# Fitting a minibinder to a DUF1822 protein

A phenylalanine juts from a helix of our target, a DUF1822 domain-containing protein from Cyanobacteriota, offering an aromatic surface to a 90-residue minibinder. Every structure and outcome here is computed, and none is measured.

Target: MPPKINDSVAWQQAEILMQPAFIRVVDNIRKLLDVSSWTGAYQDVLIWPTGTTDETQAIVTQLLQDLEAATPEQALEIRETLSVLPMPHPGYHLCLQRQEQQVSIDLWELCYQVCFRNYIPGSEKVEIDTSLIDETGDVDWQILETKTKEVVEGVFVNLPN

Starting binder: MREYVRSIEALGGDERALRLLFKIQNLPSAIDSFPEEADRVRPLLQEEALREYFADELEGLSERSREVIIEHMRYLLKEGRIRIEIEDMQ

Predicted complex (target, then binder):
Amino acid sequence: MPPKINDSVAWQQAEILMQPAFIRVVDNIRKLLDVSSWTGAYQDVLIWPTGTTDETQAIVTQLLQDLEAATPEQALEIRETLSVLPMPHPGYHLCLQRQEQQVSIDLWELCYQVCFRNYIPGSEKVEIDTSLIDETGDVDWQILETKTKEVVEGVFVNLPN
Amino acid sequence: MREYVRSIEALGGDERALRLLFKIQNLPSAIDSFPEEADRVRPLLQEEALREYFADELEGLSERSREVIIEHMRYLLKEGRIRIEIEDMQ
Repeated sequence: MPPKINDSVAWQQAEILMQPAFIRVVDNIRKLLDVSSWTGAYQDVLIWPTGTTDETQAIVTQLLQDLEAATPEQALEIRETLSVLPMPHPGYHLCLQRQEQQVSIDLWELCYQVCFRNYIPGSEKVEIDTSLIDETGDVDWQILETKTKEVVEGVFVNLPN
Repeated sequence: MREYVRSIEALGGDERALRLLFKIQNLPSAIDSFPEEADRVRPLLQEEALREYFADELEGLSERSREVIIEHMRYLLKEGRIRIEIEDMQ
């Protein structure tokens, strides 16, 4: 789940930082994979609330497909049914493989680790790392690269074995 | 998202090209944010206009990076992502 931001200034800063951070994350992953025994591929994934069964996931997926072809009356009924079911949100993962080992890394979580100060997954409140923004309100690309490199290198150091 | 990642990877760490890629990727959002600029940006929704508008930045790039940027422009135009979205003001 994306973190909650209640401050309009912080929201604007997050919007400014997220795509530059994504660019830096992807570029640093490229460099590390070039010298790694792991192979990687990016995948669009659906992120389900904890405890969502495979059966429930199939039901919700089918309802979402039915909604695409629904009449207005059918759509109302489908949305009402969906309102009491767990809903997925889109995610984007780097999927790493080495022989029989597989690791999946959430790219948006990496971007949050870059953009926010002392980020902890699931935090109710987050604080923008304002050192990433210069005095004019623009991205400081040098500081951004330094922080992104540290975050991404940490991922690879922590890979199994 | 996949084509954006491919372009980022193909630029191979070229900082100037990565910054230009960011500008191009976000061009439709700039139109939405500044409706009074729409008449200035509307002509840029064609490849020749985009290449002319960014000509100085493109000339500063290596041949390889320039090719990657131009291919990404073509992708965005083909998918209709560089356009004015007037009717989505809900």

Each candidate mutates the current lead, the best binder so far.

## Val5Pro, Leu18Val, Phe22Tyr

Binder Val5 rests on target Phe22, Val26, Tyr42 and Tyr92, while binder Leu18 and Phe22 meet target Ile23. Do these mutations favour binding or disfavour it?

Result: They are predicted to disfavour it strongly. No reliable pose emerges. Proline may disrupt the first helix, but its effect is not isolated.

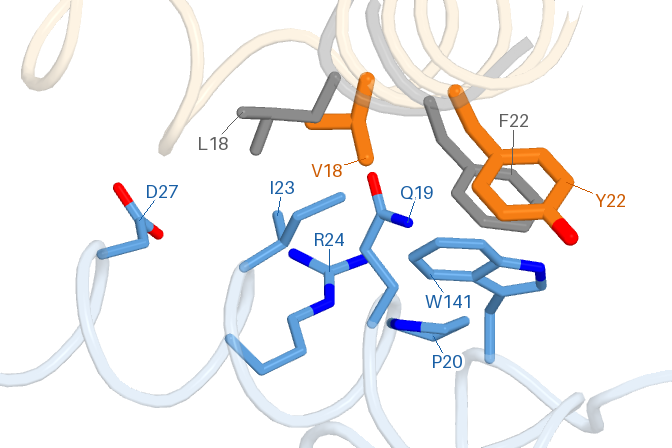
Phe22Tyr and Leu18Val on the earlier pose, with old side chains gray, new ones orange and target residues, including Ile23 and Trp141, blue. Each close-up shows one of several predicted models, with close polar atoms joined by dashes; the description keeps to bonds found in a majority of the models.

## Gly12Tyr, Phe22Val, Asn26His

Binder Gly12 grazes target Asp27 and Arg30, binder Phe22 covers target Pro20 and Trp141, and Asn26 hydrogen-bonds to target Gln19. Does this candidate retain, exceed or fall short of the current lead's binding?

Result: It falls short in the prediction. The pose is too uncertain to explain why.

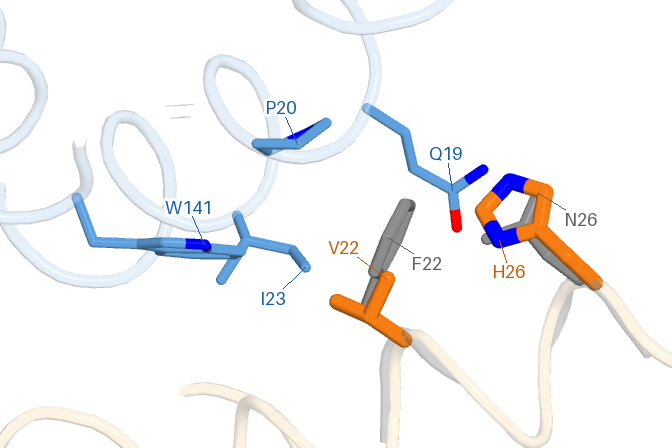
Phe22Val and Asn26His on the earlier pose, beside target Gln19 and Trp141.

## Tyr4Phe, Asn26Ala, Ile31Leu

Binder Tyr4 and Asn26 hydrogen-bond to target Gln19, while Ile31 makes no lasting contact. Could these mutations weaken the interaction?

Result: Unlikely; they are predicted to strengthen it, and are kept. Phe4 packs against target Phe22 and Ile23, but those hydrogen bonds vanish, so the contacts leave the gain unexplained.

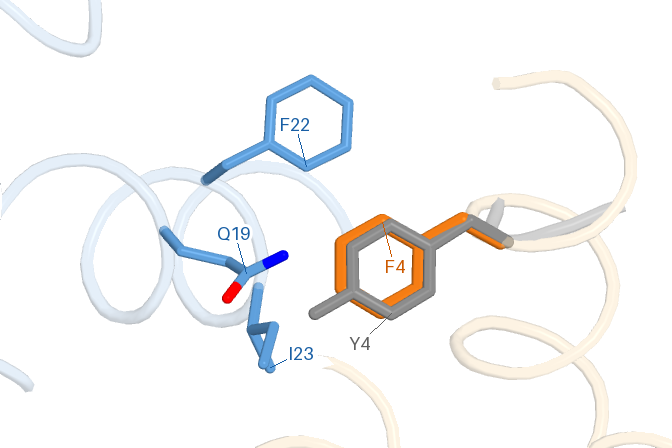
Tyr4Phe beside target Gln19, Phe22 and Ile23.

## Glu15Asn, Phe22Met

In the binder's second helix, Glu15 forms a salt bridge with target Arg24, and Phe22 touches target Gln19, Pro20, Ile23 and Trp141. Would these mutations tighten or loosen the grip?

Result: Loosen it greatly, as modelled. Met22 keeps the same neighbours, while Asn15 only hydrogen-bonds to Arg24. Losing the charge pair may contribute.

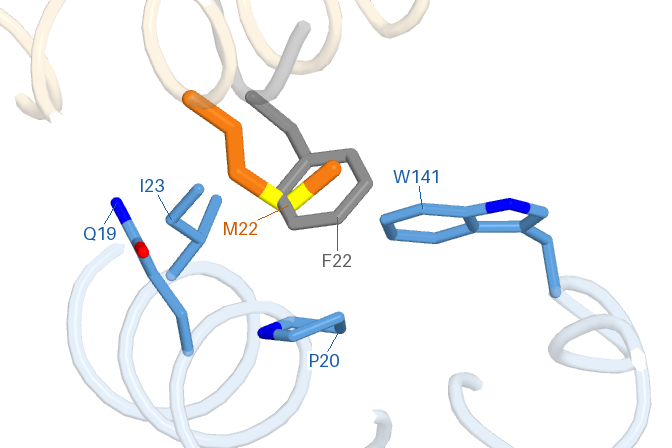
Phe22Met beside target Pro20, Ile23 and Trp141.

## Phe22Ala, Gln25Glu

Binder Phe22 occupies that same patch, and Gln25, a turn along, leans on target Gln19. What is the expected effect on binding?

Result: Enhanced binding is expected, making this the current lead. Ala22 still reaches target Pro20 and Trp141, Glu25 just brushes Gln19, and binder Leu21 gains target Ile23. A smaller side chain may let the helix settle better.

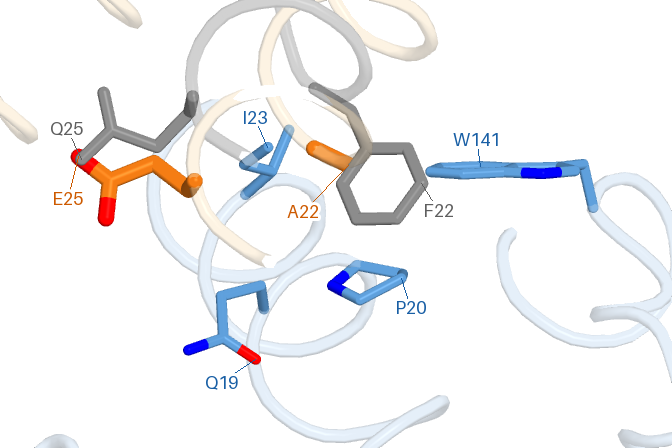
Phe22Ala and Gln25Glu beside target Gln19, Pro20 and Trp141.

## Met1Tyr, Phe4Met

Binder Met1 nestles among target Phe22, Tyr92 and Trp108, while Phe4 meets target Gln19, Phe22 and Ile23. Is binding favoured or disfavoured?

Result: Heavily disfavoured, by prediction. Contacts change little, although Met4 loses Gln19. A rigid tyrosine may fit the aromatic cluster less comfortably than flexible methionine.

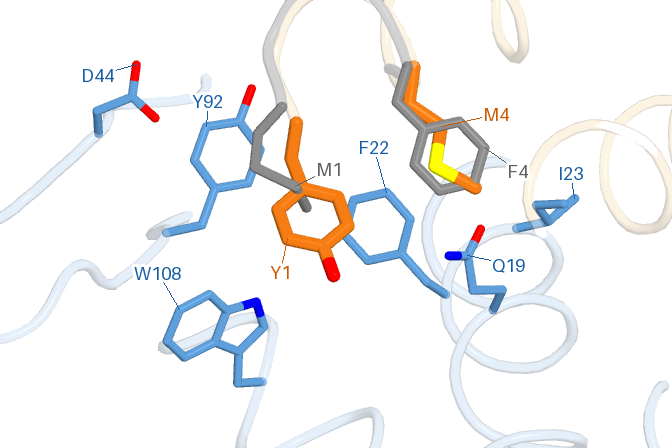
Met1Tyr and Phe4Met beside target Phe22, Tyr92 and Trp108.

## Phe4Tyr, Ala26Asn

Binder Phe4 lies against target Gln19, Phe22 and Ile23, and Ala26 has no stable partner. Does restoring the starting residues match, exceed or fall short of the current lead?

Result: Predicted binding exceeds it, and both mutations carry forward. Tyr4 hydrogen-bonds to Gln19, which Asn26 also touches. The hydroxyl may help, though the opposite swaps featured in an earlier gain, so context probably matters.

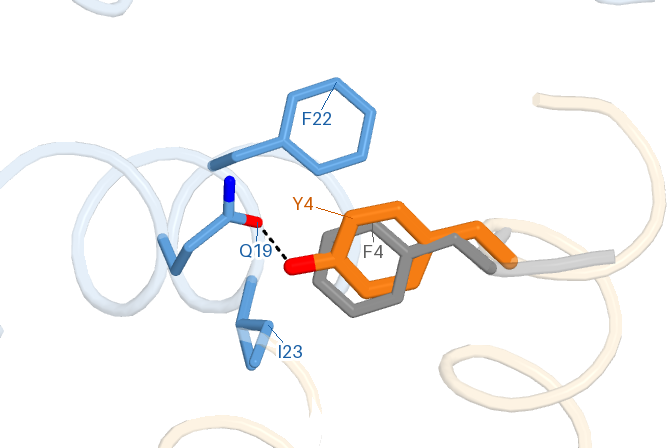
Phe4Tyr beside target Gln19, Phe22 and Ile23.

## Glu85Pro, Met89Ala

Glu85 and Met89 sit in the binder's tail, neither holding steadily to the target. Could replacing them weaken the interaction?

Result: Unlikely; stronger binding is predicted, and this becomes the current lead. Pro85 meets target Pro2 and Trp108, and its backbone hydrogen-bonds to target Tyr112. Ala89 touches target Lys4 and pairs backbones with target Ile5. Elsewhere, binder Ser33 gains hydrogen bonds to target Trp11 and Gln12. Docking the tail plausibly helps by extending the interface.

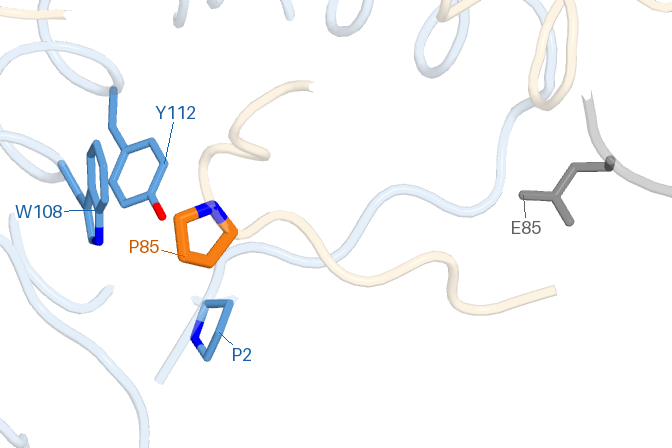
Glu85Pro beside target Pro2, Trp108 and Tyr112, with the old binder laid onto the new pose.

## Asn26Ser, Pro85Glu

Binder Asn26 now hydrogen-bonds to the backbone of target Ile16, while Pro85 sits against target Pro2 and Trp108. Would the grip tighten or loosen?

Result: The modelled grip loosens sharply. Ser26 only skims target Gln19, Glu85 disengages, and binder Ser33 loses its hydrogen bonds to target Trp11 and Gln12. A carboxylate at 85 probably suits this nonpolar patch poorly, though Ser26 may share the blame.

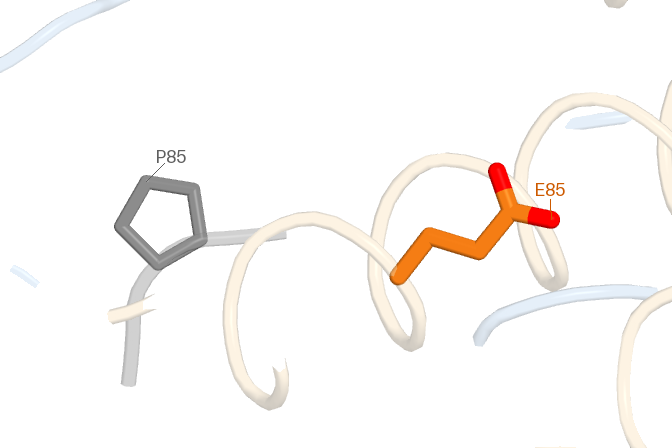
Pro85Glu, with the old binder laid onto the new pose.

## Glu87Ala, Asp88Ala

Binder Glu87 pairs backbones with target Pro3 and Ile5, and Asp88 touches target Trp11. What effect should we expect?

Result: Essentially none on predicted binding, so the current lead stays. The alanines preserve those contacts, suggesting that neither acid is needed.

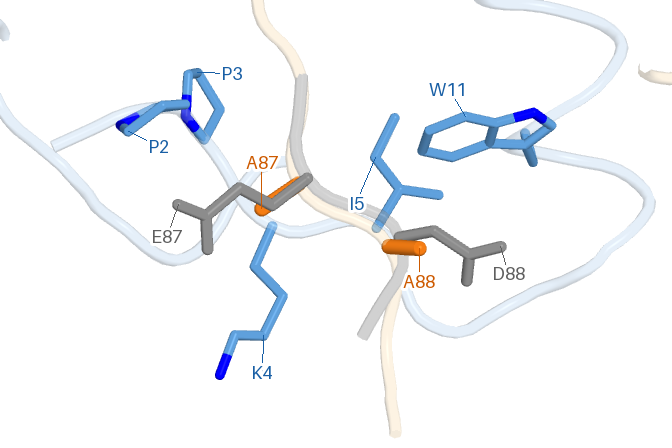
Glu87Ala and Asp88Ala beside target Pro3, Ile5 and Trp11.

## Ser29Thr, Arg81Glu

Binder Ser29 grazes target Glu15, with which binder Arg81 forms a salt bridge. Do these mutations favour binding or disfavour it?

Result: Neither, the prediction suggests, and they are not kept. Thr29 packs against that glutamate and Glu81 hydrogen-bonds to target Gln19, perhaps offsetting the lost bridge.

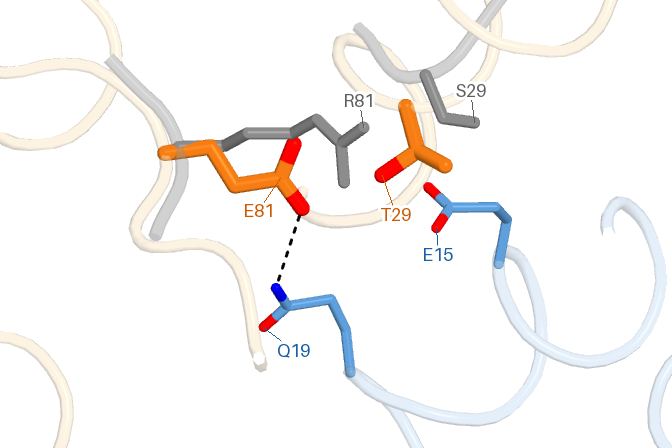
Arg81Glu and Ser29Thr beside target Glu15 and Gln19.

## Pro85Ala, Asp88Glu

Binder Pro85 contacts target Pro2, Trp108 and Tyr112, and Asp88 rests on target Trp11. Does this candidate retain, exceed or fall short of the current lead's binding?

Result: It retains it, as computed, without taking over. Ala85 keeps Pro2 and the backbone bond to Tyr112, and Glu88 keeps Trp11. Proline's ring therefore seems dispensable.

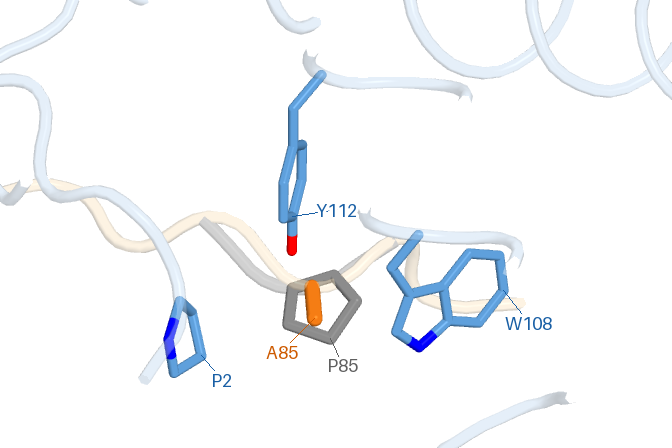
Pro85Ala beside target Pro2, Trp108 and Tyr112.

## Tyr4Arg, Ile84Val, Ala89Leu

Binder Tyr4 hydrogen-bonds to target Gln19, and Ala89 meets target Lys4 and Ile5. Binder Ile84 sits among target Met18, Phe22, Trp108, Cys111 and Tyr112. Could these mutations weaken the interaction?

Result: Unlikely; it is predicted to stay similar, and the current lead stands. Val84 keeps only Met18, but Arg4 preserves the hydrogen bond and Leu89 keeps alanine's partners. New contacts elsewhere may compensate.

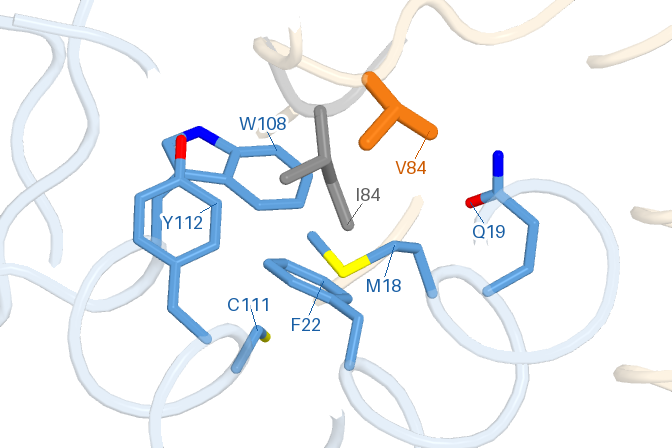
Ile84Val beside target Met18, Trp108 and Tyr112.

## Arg2Asp, Tyr4Phe

In the binder's first helix, Arg2 brushes target Tyr42 and Tyr92, and Tyr4 bonds to target Gln19. Would these mutations tighten or loosen the grip?

Result: Loosen it, by prediction. The pose shifts, and Asp2 hydrogen-bonds to Tyr92 but lies near target Asp44. Charge repulsion is a plausible cause, possibly alongside the hydrogen bond that Phe4 cannot make.

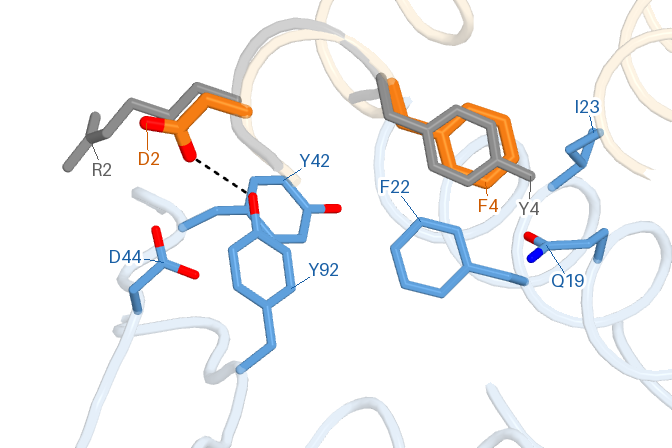
Tyr4Phe and Arg2Asp beside target Gln19, Asp44 and Tyr92.

## Met1Leu, Gly13Gln, Phe34Leu

Binder Met1 occupies the aromatic cluster, Gly13 skims target Asp27 and Arg30, and Phe34 covers target Gln12 and Ile16. What is the expected effect of these loop mutations?

Result: Binding is expected to diminish greatly. Leu1 keeps methionine's neighbours, but Gln13 and Leu34 find no lasting partner. Lost packing at 34 or lost glycine flexibility could be responsible.

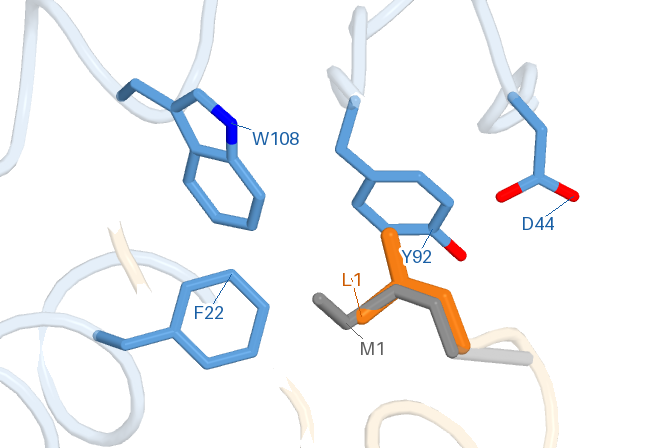
Met1Leu beside target Phe22, Tyr92 and Trp108.

## Ser29Lys, Ile84Ala

Binder Ser29 lightly touches target Glu15, and Ile84 fills the hydrophobic patch around target Met18. Is binding favoured or disfavoured?

Result: Neither, it seems from the prediction, so the current lead remains. Ala84 keeps only target Met18 and Trp108, while Lys29 hydrogen-bonds to the backbone of target Glu15. Binder Ile86 picks up target Tyr112, perhaps making up for lost packing.

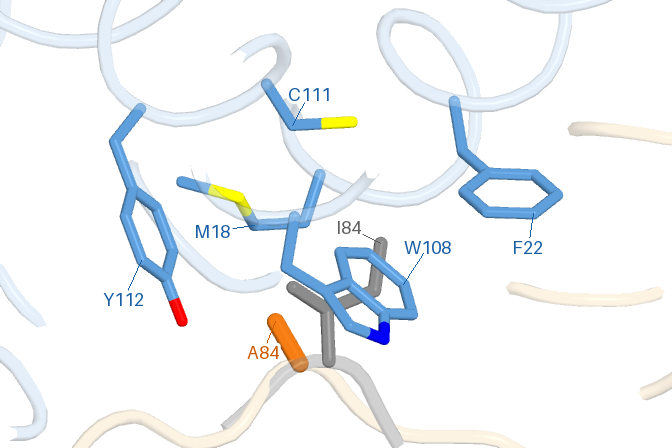
Ile84Ala beside target Met18, Trp108 and Tyr112.

## What this target wants

The best design overall is the Glu85Pro, Met89Ala candidate, which also carries Phe22Ala, Gln25Glu and Ile31Leu. It has a confidently modelled interface and is predicted to bind far better than the start.

Final binder: MREYVRSIEALGGDERALRLLAKIENLPSALDSFPEEADRVRPLLQEEALREYFADELEGLSERSREVIIEHMRYLLKEGRIRIPIEDAQ

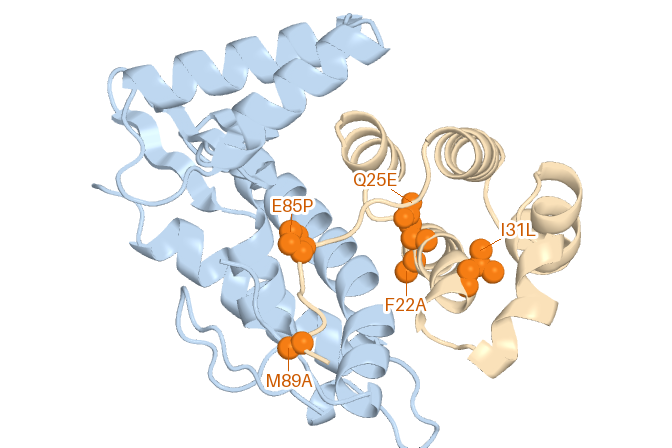
The final complex, with the target pale blue, the binder pale orange and side chains that differ from the start as orange spheres.

The predictions favour hydrophobic cover around target Phe22 and Ile23, supplied by binder Met1, Tyr4, Val5, Ile8, Leu18 and Leu21. Around that core, they favour a hydrogen-bonding residue at binder position 4 for target Gln19, an acid at 15 for target Arg24, and alanine at 22 against target Pro20 and Trp141. Binder Asn26 and Phe34 cover target Ile16.

The binder's tail appears to rely largely on backbone hydrogen bonds. It accepts proline or alanine at 85, smaller side chains at 84, and substitutions at 87 through 89.

Because the mutations come in groups, individual warnings remain inferences. The predictions argue against proline in the binder's first helix, acids at 2 or 85, tyrosine, valine or methionine at 22, and replacing binder Met1, Gly13, Glu15 or Phe34.